The target is a Bacillota protein of the antibiotic biosynthesis monooxygenase subfamily, or possibly one domain of it: MTLVITENIVSNREEYLKLARAFAEDGRNDKGCHGMEVYLDPEKTDTVVFVSTWDAKEDFLGHVHGPSFAKHIPGMAPYYVSGSDRVLVDGL

The starting binder is a nanobody of 121 residues: QVQLQESGGGLVQPGGSLRLSCAASGGTGDIYQSSWVRQAPGEGREWVSSIESDGGVTFYADSVKGRFTIARDNVKNTLYLLMDSLKSDDTAVYYCAKFARDPEGRYSFHWGQGTQVTVSS

This is the structural model for those sequences.
């Protein structure tokens, strides 16, 4: 089980959030995805965070190459300032 | 750091064809998605097509499937969009876009300046 935390700094969080929710709705159906949820940082009001879980890191990377990502990310890019992810594995 | 230059746009009649090119230079980060995105006057950006960087798997929006073909020449570092059976609804500025994720998980978007495609009778 792989957990991915993707933090995004954005210029218009309200509009980005609408797009991010639509992206997560499609993305949670990607191969190997066990969930994808959108969170807001209450202290950093320009931040939107995706939390997603995958069978393996390779499934997450497949999502990055896949159609849900290709469909949604270009429309989100105008609000995008910076972003990064952290890929974590369970400690079992 | 990655610089993208589109070319090949122009004026064409309905049913016509065009080939767009996107030359990439600079930058050495991992590129996971190479995409064409278009923006019609007064509209938001619409994804058109993508090609996966490693396996070359291609993806198309329903509105262009069967008419457009994305292709890549990794030796020339050039992305193509072959557009056939063009319709007035295809009129837009077409952008080459590349998404990169480095090994540390840092993301970057790279956009070209766009090339105008106009389909009119």

The site combines a largely helical stretch of the target, from Phe60 to Ala77, with the loop residue Tyr80 and strand residues including Val81 to Asp85. The nanobody's CDR1 and CDR2 loops meet the helical part, while CDR3 spans helix and strand. Residues are numbered sequentially along each chain, not by an antibody scheme. All structures and outcomes here are computed rather than measured.

## Mutant 1: Arg101 to Lys

Changing Arg101 to Lys in CDR3 puts the binder ahead of the start in the prediction. Arginine forms a salt bridge with target Asp85, which lysine only grazes. The binder also shifts, bringing its Tyr32 against target Phe69 and its Gln33 and Ser35 against target Pro74, at the cost of some other contacts. The gain may come from this repositioning. The mutant becomes the running best.

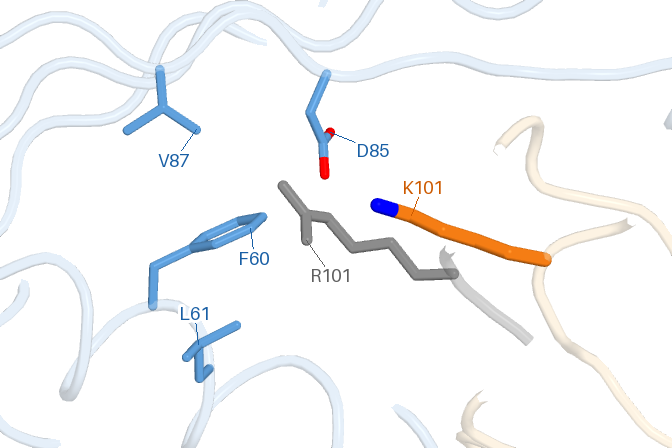
Arg101 to Lys, with the old side chain in gray, the new one in orange, and target Phe60, Leu61, Asp85 and Val87 in blue. In every panel, a dashed line is a polar contact in that particular model; the text counts only contacts that most of the models share.

## Mutant 2: Ile31 to Leu, Asp54 to Asn

With Ile31 to Leu in CDR1 and Asp54 to Asn in CDR2, the mutant comes out behind in the prediction. Either residue at 31 only brushes target His65, while Asn54 loses the contact that aspartate has with it. The binder shifts, and its Tyr32 leaves target Val64, His65 and Phe69. That loss may explain the result, but cannot be assigned to either change.

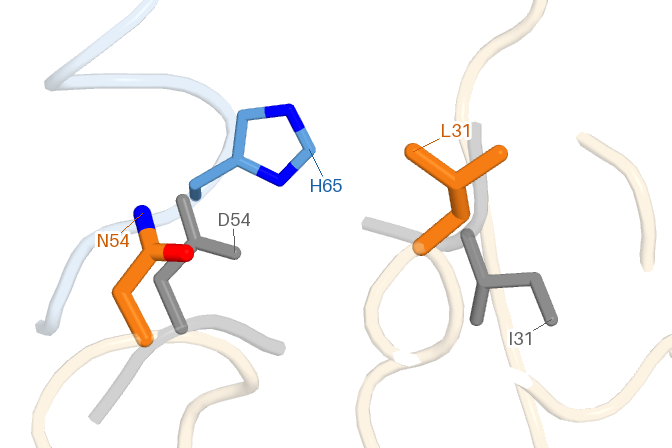
Ile31 to Leu and Asp54 to Asn, shown with target His65.

## Mutant 3: Gln33 to Val, Asp54 to Arg

Gln33 to Val in CDR1, together with Asp54 to Arg, comes out far ahead in the prediction. Valine keeps glutamine's contacts with target Ala70 and Pro74 and exchanges Ile73 for Phe69. Arginine, like aspartate, rests against target His65. A compact nonpolar side chain plausibly suits the hydrophobic helix face better than an amide, although neither change is tested alone. Both are carried forward.

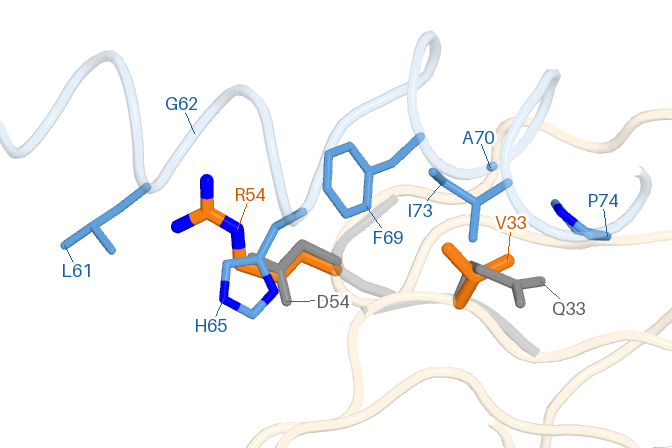
Gln33 to Val and Asp54 to Arg, with target residues including His65, Phe69, Ala70 and Pro74.

## Mutant 4: Tyr107 to Val, Phe109 to Val

The CDR3 changes Tyr107 to Val and Phe109 to Val leave the mutant far behind in the prediction. In the running best, Tyr107 lies along target Tyr80 and Gly83 to Asp85, hydrogen bonding to Gly83 and Asp85. Binder Phe109 covers target Ile73, Pro74, Met76, Ala77 and Tyr80. The mutant cannot be placed reliably, so its contacts are unknown, but two valines are probably too small to replace both rings.

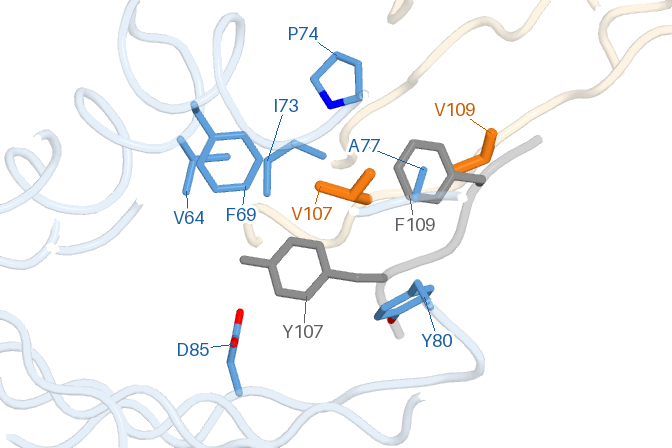
Tyr107 to Val and Phe109 to Val, with target residues including Ile73, Ala77, Tyr80 and Asp85.

## Mutant 5: Arg54 to Gln, Phe59 to His

Pairing Arg54 to Gln with Phe59 to His, both in CDR2, puts the binder behind in the prediction. Glutamine still meets target His65. The new histidine keeps target Ala70 and Lys71 but loses Pro67. A smaller, more polar ring may cover this surface less well, though the loss of arginine could also contribute.

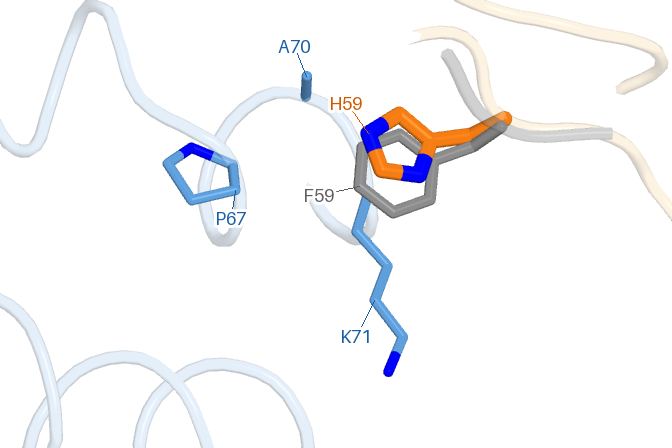
Phe59 to His, shown with target Pro67, Ala70 and Lys71.

## Mutant 6: Tyr32 to Ala

Tyr32 to Ala in CDR1 comes out about level with the running best in the prediction and is not kept. Tyrosine touches target Val64, His65 and Phe69, whereas alanine reaches only Val64. Target His65 gains a hydrogen bond to binder Asp30 and loses one to Ser53. The ring appears dispensable despite its contacts.

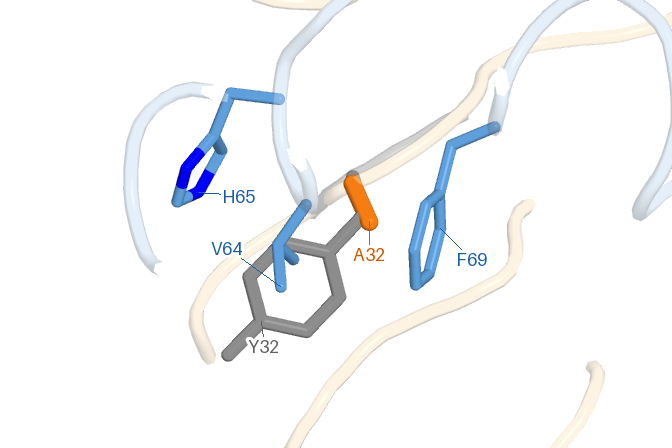
Tyr32 to Ala, shown with target Val64, His65 and Phe69.

## Mutant 7: Glu52 to Phe

The prediction places Glu52 to Phe, in CDR2, far behind. Glutamate sits against target Gly66 and Pro67, while phenylalanine reaches Val64, His65, Phe69 and Ala70. Binder Val33 loses its contacts with target Phe69, Ala70 and Pro74. The bulky ring seems to crowd valine off the helix, and new hydrogen bonds from binder Tyr32 and Trp47 apparently do not compensate.

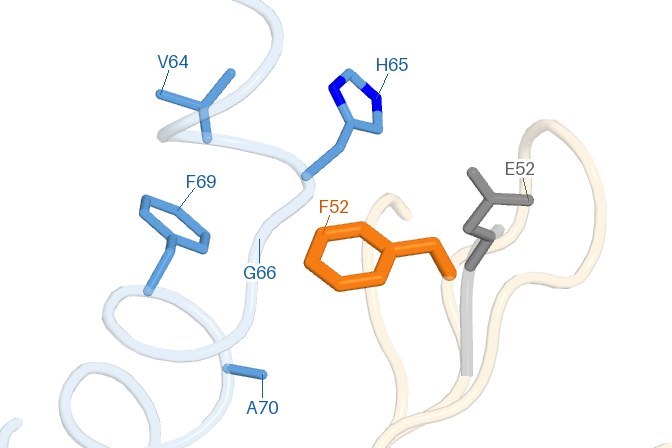
Glu52 to Phe, with the old binder overlaid on the new pose and target Val64, His65, Gly66, Phe69 and Ala70 drawn.

## Mutant 8: Tyr107 to Phe

Changing Tyr107 to Phe leaves the binder roughly even in the prediction. Phenylalanine keeps the backbone hydrogen bond to target Gly83 and still lies along Gly83 to Asp85. It gives up the Tyr80 contact and the hydrogen bond to Asp85, which suggests that the hydroxyl adds little. The running best retains tyrosine.

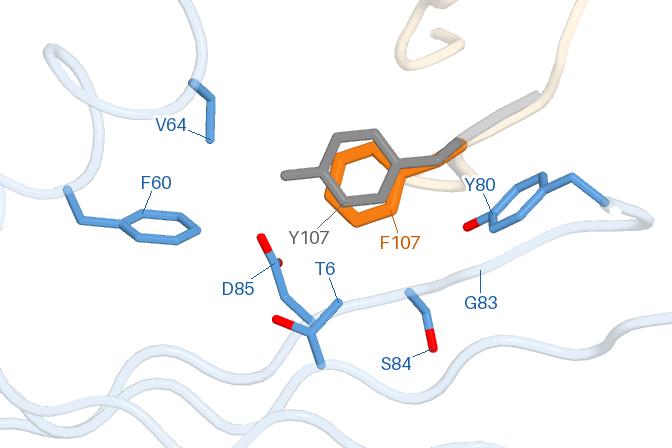
Tyr107 to Phe, with target residues including Tyr80, Gly83, Ser84 and Asp85.

## Mutant 9: Ile31 to Asp, Phe109 to Met

A mutant carrying Ile31 to Asp and Phe109 to Met comes out far behind in the prediction. Binder position 31 loses only a marginal contact with target His65. Methionine retains just target Ala77 from the patch that phenylalanine covers. A flexible chain may replace a broad ring poorly here, although an effect of the new charge cannot be excluded.

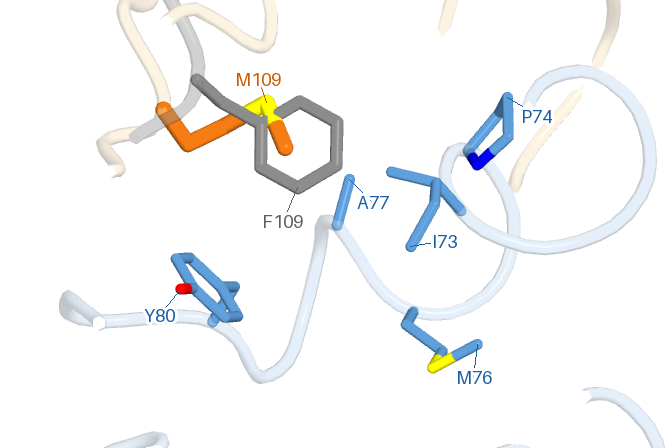
Phe109 to Met, shown with target Ile73, Pro74, Met76, Ala77 and Tyr80.

## Mutant 10: Phe109 to Leu

On its own, Phe109 to Leu falls far behind in the prediction. Leucine reaches target Ala77 and Tyr80 but not Ile73, Pro74 or Met76, and binder Ser50, Ser53 and Arg106 lose hydrogen bonds. This isolates position 109: hydrophobicity seems insufficient without the size and flat shape of the ring.

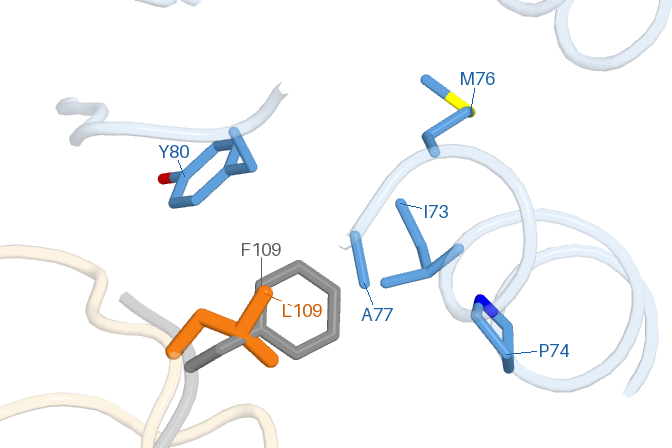
Phe109 to Leu, shown with target Ile73, Pro74, Met76, Ala77 and Tyr80.

## Mutant 11: Phe59 to His, Tyr107 to Val

Together, Phe59 to His and Tyr107 to Val come out behind in the prediction. Histidine keeps target Pro67 and Ala70, this time losing Lys71. Valine preserves the backbone bond to target Gly83 and adds a hydrogen bond to Tyr80, but no longer reaches Ser84 or Asp85. Reduced coverage at either position could be responsible.

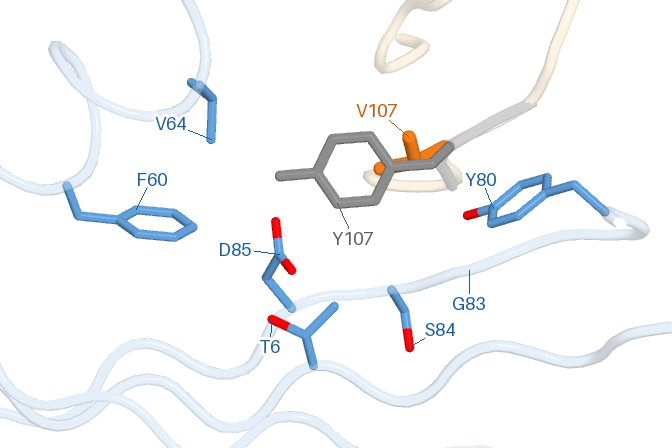
Tyr107 to Val, with target residues including Tyr80, Gly83, Ser84 and Asp85.

## Mutant 12: Tyr32 to Ile

With Tyr32 to Ile, the binder ends up behind in the prediction. Isoleucine holds target Val64 and Phe69 but loses His65. Alanine loses more at this position without a penalty, so these contacts do not explain the result. Isoleucine's branch next to the backbone may fit the loop poorly.

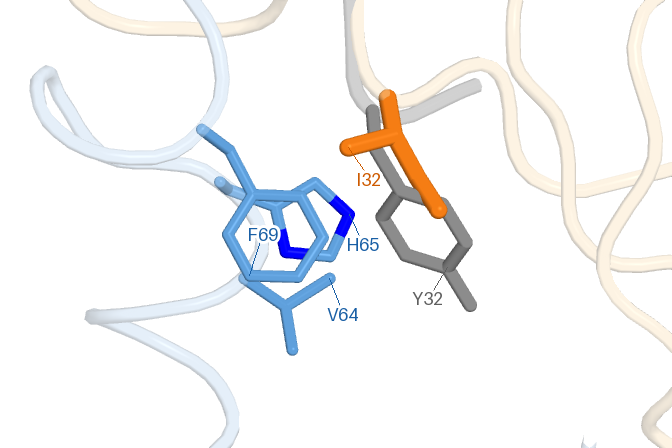
Tyr32 to Ile, shown with target Val64, His65 and Phe69.

## Mutant 13: Tyr32 to Leu, Glu52 to Ser

Tyr32 to Leu combined with Glu52 to Ser comes out ahead in the prediction. Leucine keeps tyrosine's contacts with target Val64, His65 and Phe69, while serine keeps Gly66 and releases Pro67. Binder Ser53 and Arg54 now bond backbone to backbone with target His65, replacing Ser53's earlier bond, and binder Asp30 also hydrogen bonds to that histidine. A small residue at 52 may let CDR2 settle closer, but the two effects are not separated. Both changes enter the running best.

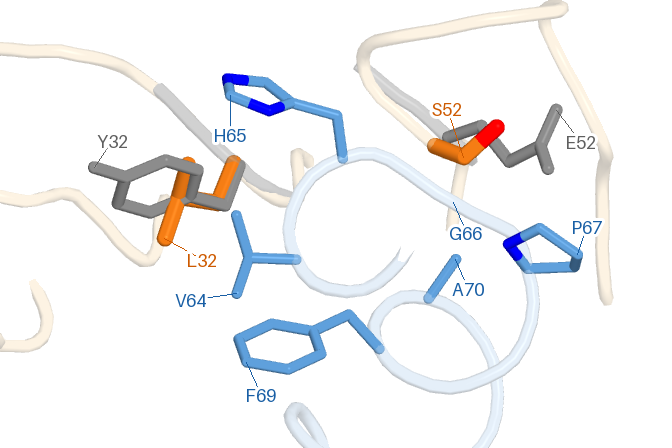
Tyr32 to Leu and Glu52 to Ser, with target residues including Val64, His65, Gly66 and Phe69.

## Mutant 14: Tyr107 to Asn, Phe109 to Leu

In the prediction, Tyr107 to Asn with Phe109 to Leu comes out far behind. Asparagine maintains hydrogen bonds to target Gly83 and Asp85, yet its packing shrinks to Gly83. Leucine again reaches only target Ala77 and Tyr80, and binder Arg106 loses its bonds to target Ser82 and Ser84. Since leucine alone carries a large penalty in mutant 10, asparagine's share is uncertain.

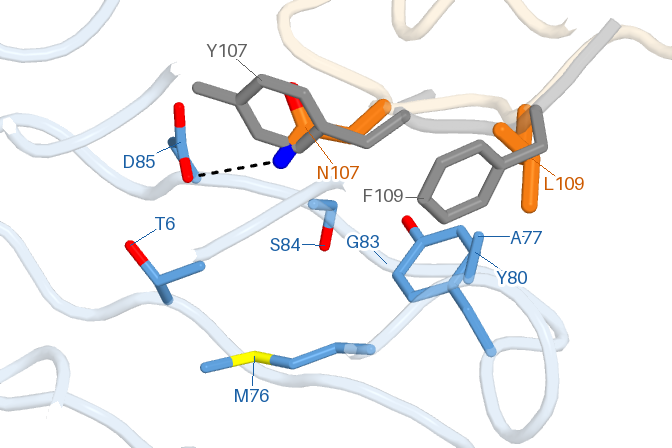
Tyr107 to Asn and Phe109 to Leu, with target residues including Ala77, Tyr80, Gly83 and Asp85.

## Mutant 15: Val33 to Trp, Phe59 to Lys

Changing Val33 to Trp and Phe59 to Lys drops the binder far behind in the prediction. Tryptophan extends to target Val64, His65 and Gly66 and gives up Pro74. Binder Asp30 loses target His65, and binder Leu32 loses target Phe69, which suggests crowding. Lysine keeps only target Ala70, and its charge may sit poorly near Lys71. Either change could account for the loss.

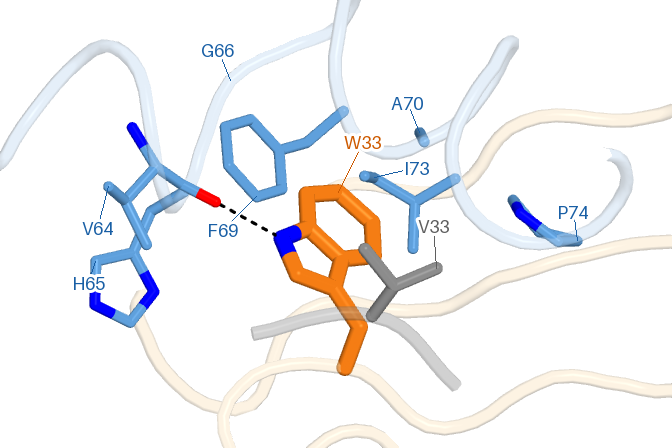
Val33 to Trp, with target residues including Val64, His65, Phe69 and Pro74.

## Mutant 16: Val33 to Glu, Ser53 to Lys

The mutant with Val33 to Glu and, in CDR2, Ser53 to Lys comes out behind in the prediction. Glutamate trades target Phe69 for Ile73, matching the contacts of the earlier glutamine. Lysine keeps the backbone bond to target His65 and also leans against it. Placing a carboxylate on the nonpolar helix face is a plausible cost, though lysine may contribute. Neither change is kept.

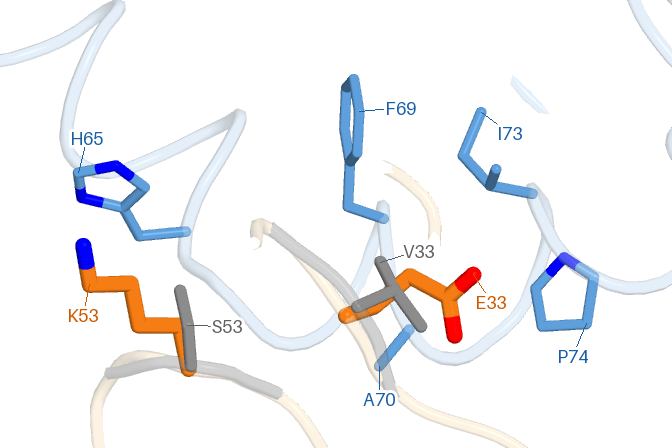
Val33 to Glu and Ser53 to Lys, shown with target His65, Phe69, Ala70, Ile73 and Pro74.

## The resulting design

The overall best is mutant 13, which comes out far ahead of the start in the prediction and has a confidently modelled interface. It carries Tyr32 to Leu, Gln33 to Val, Glu52 to Ser, Asp54 to Arg and Arg101 to Lys.

Its sequence is: QVQLQESGGGLVQPGGSLRLSCAASGGTGDILVSSWVRQAPGEGREWVSSISSRGGVTFYADSVKGRFTIARDNVKNTLYLLMDSLKSDDTAVYYCAKFAKDPEGRYSFHWGQGTQVTVSS

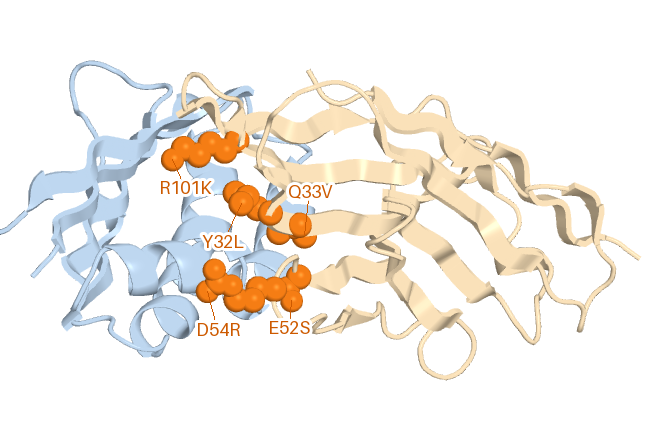
The whole final complex, with the target in pale blue, the binder in pale orange, and side chains that differ from the start as orange spheres.

## What the target wants from a binder

The predictions favor two aromatic residues in CDR3. The clearest is Phe109, which covers the target's hydrophobic patch from Ile73 to Tyr80. At binder position 107, tyrosine and phenylalanine serve about equally, lying along the target strand and pairing with the backbone of Gly83. Polar contacts flank them in the final model: binder Arg106 bonds to target Ser82 and Ser84, and binder Lys101 now forms a salt bridge with target Asp85.

On the helical side, the predictions favor a binder with compact, nonpolar Val33 against target Phe69, Ala70 and Pro74, and with Phe59 across target Pro67, Ala70 and Lys71. Around target His65 they favor binder Leu32, a small Ser52 and Arg54, with the CDR2 backbone supplying hydrogen bonds. These preferences rest mostly on paired changes and are less certain individually.

Single changes argue against leucine at binder position 109, a bulky ring at 52 and isoleucine at 32. Paired changes also suggest avoiding methionine or valine at 109, small side chains at 107, large or charged ones at 33, and polar or charged ones at 59.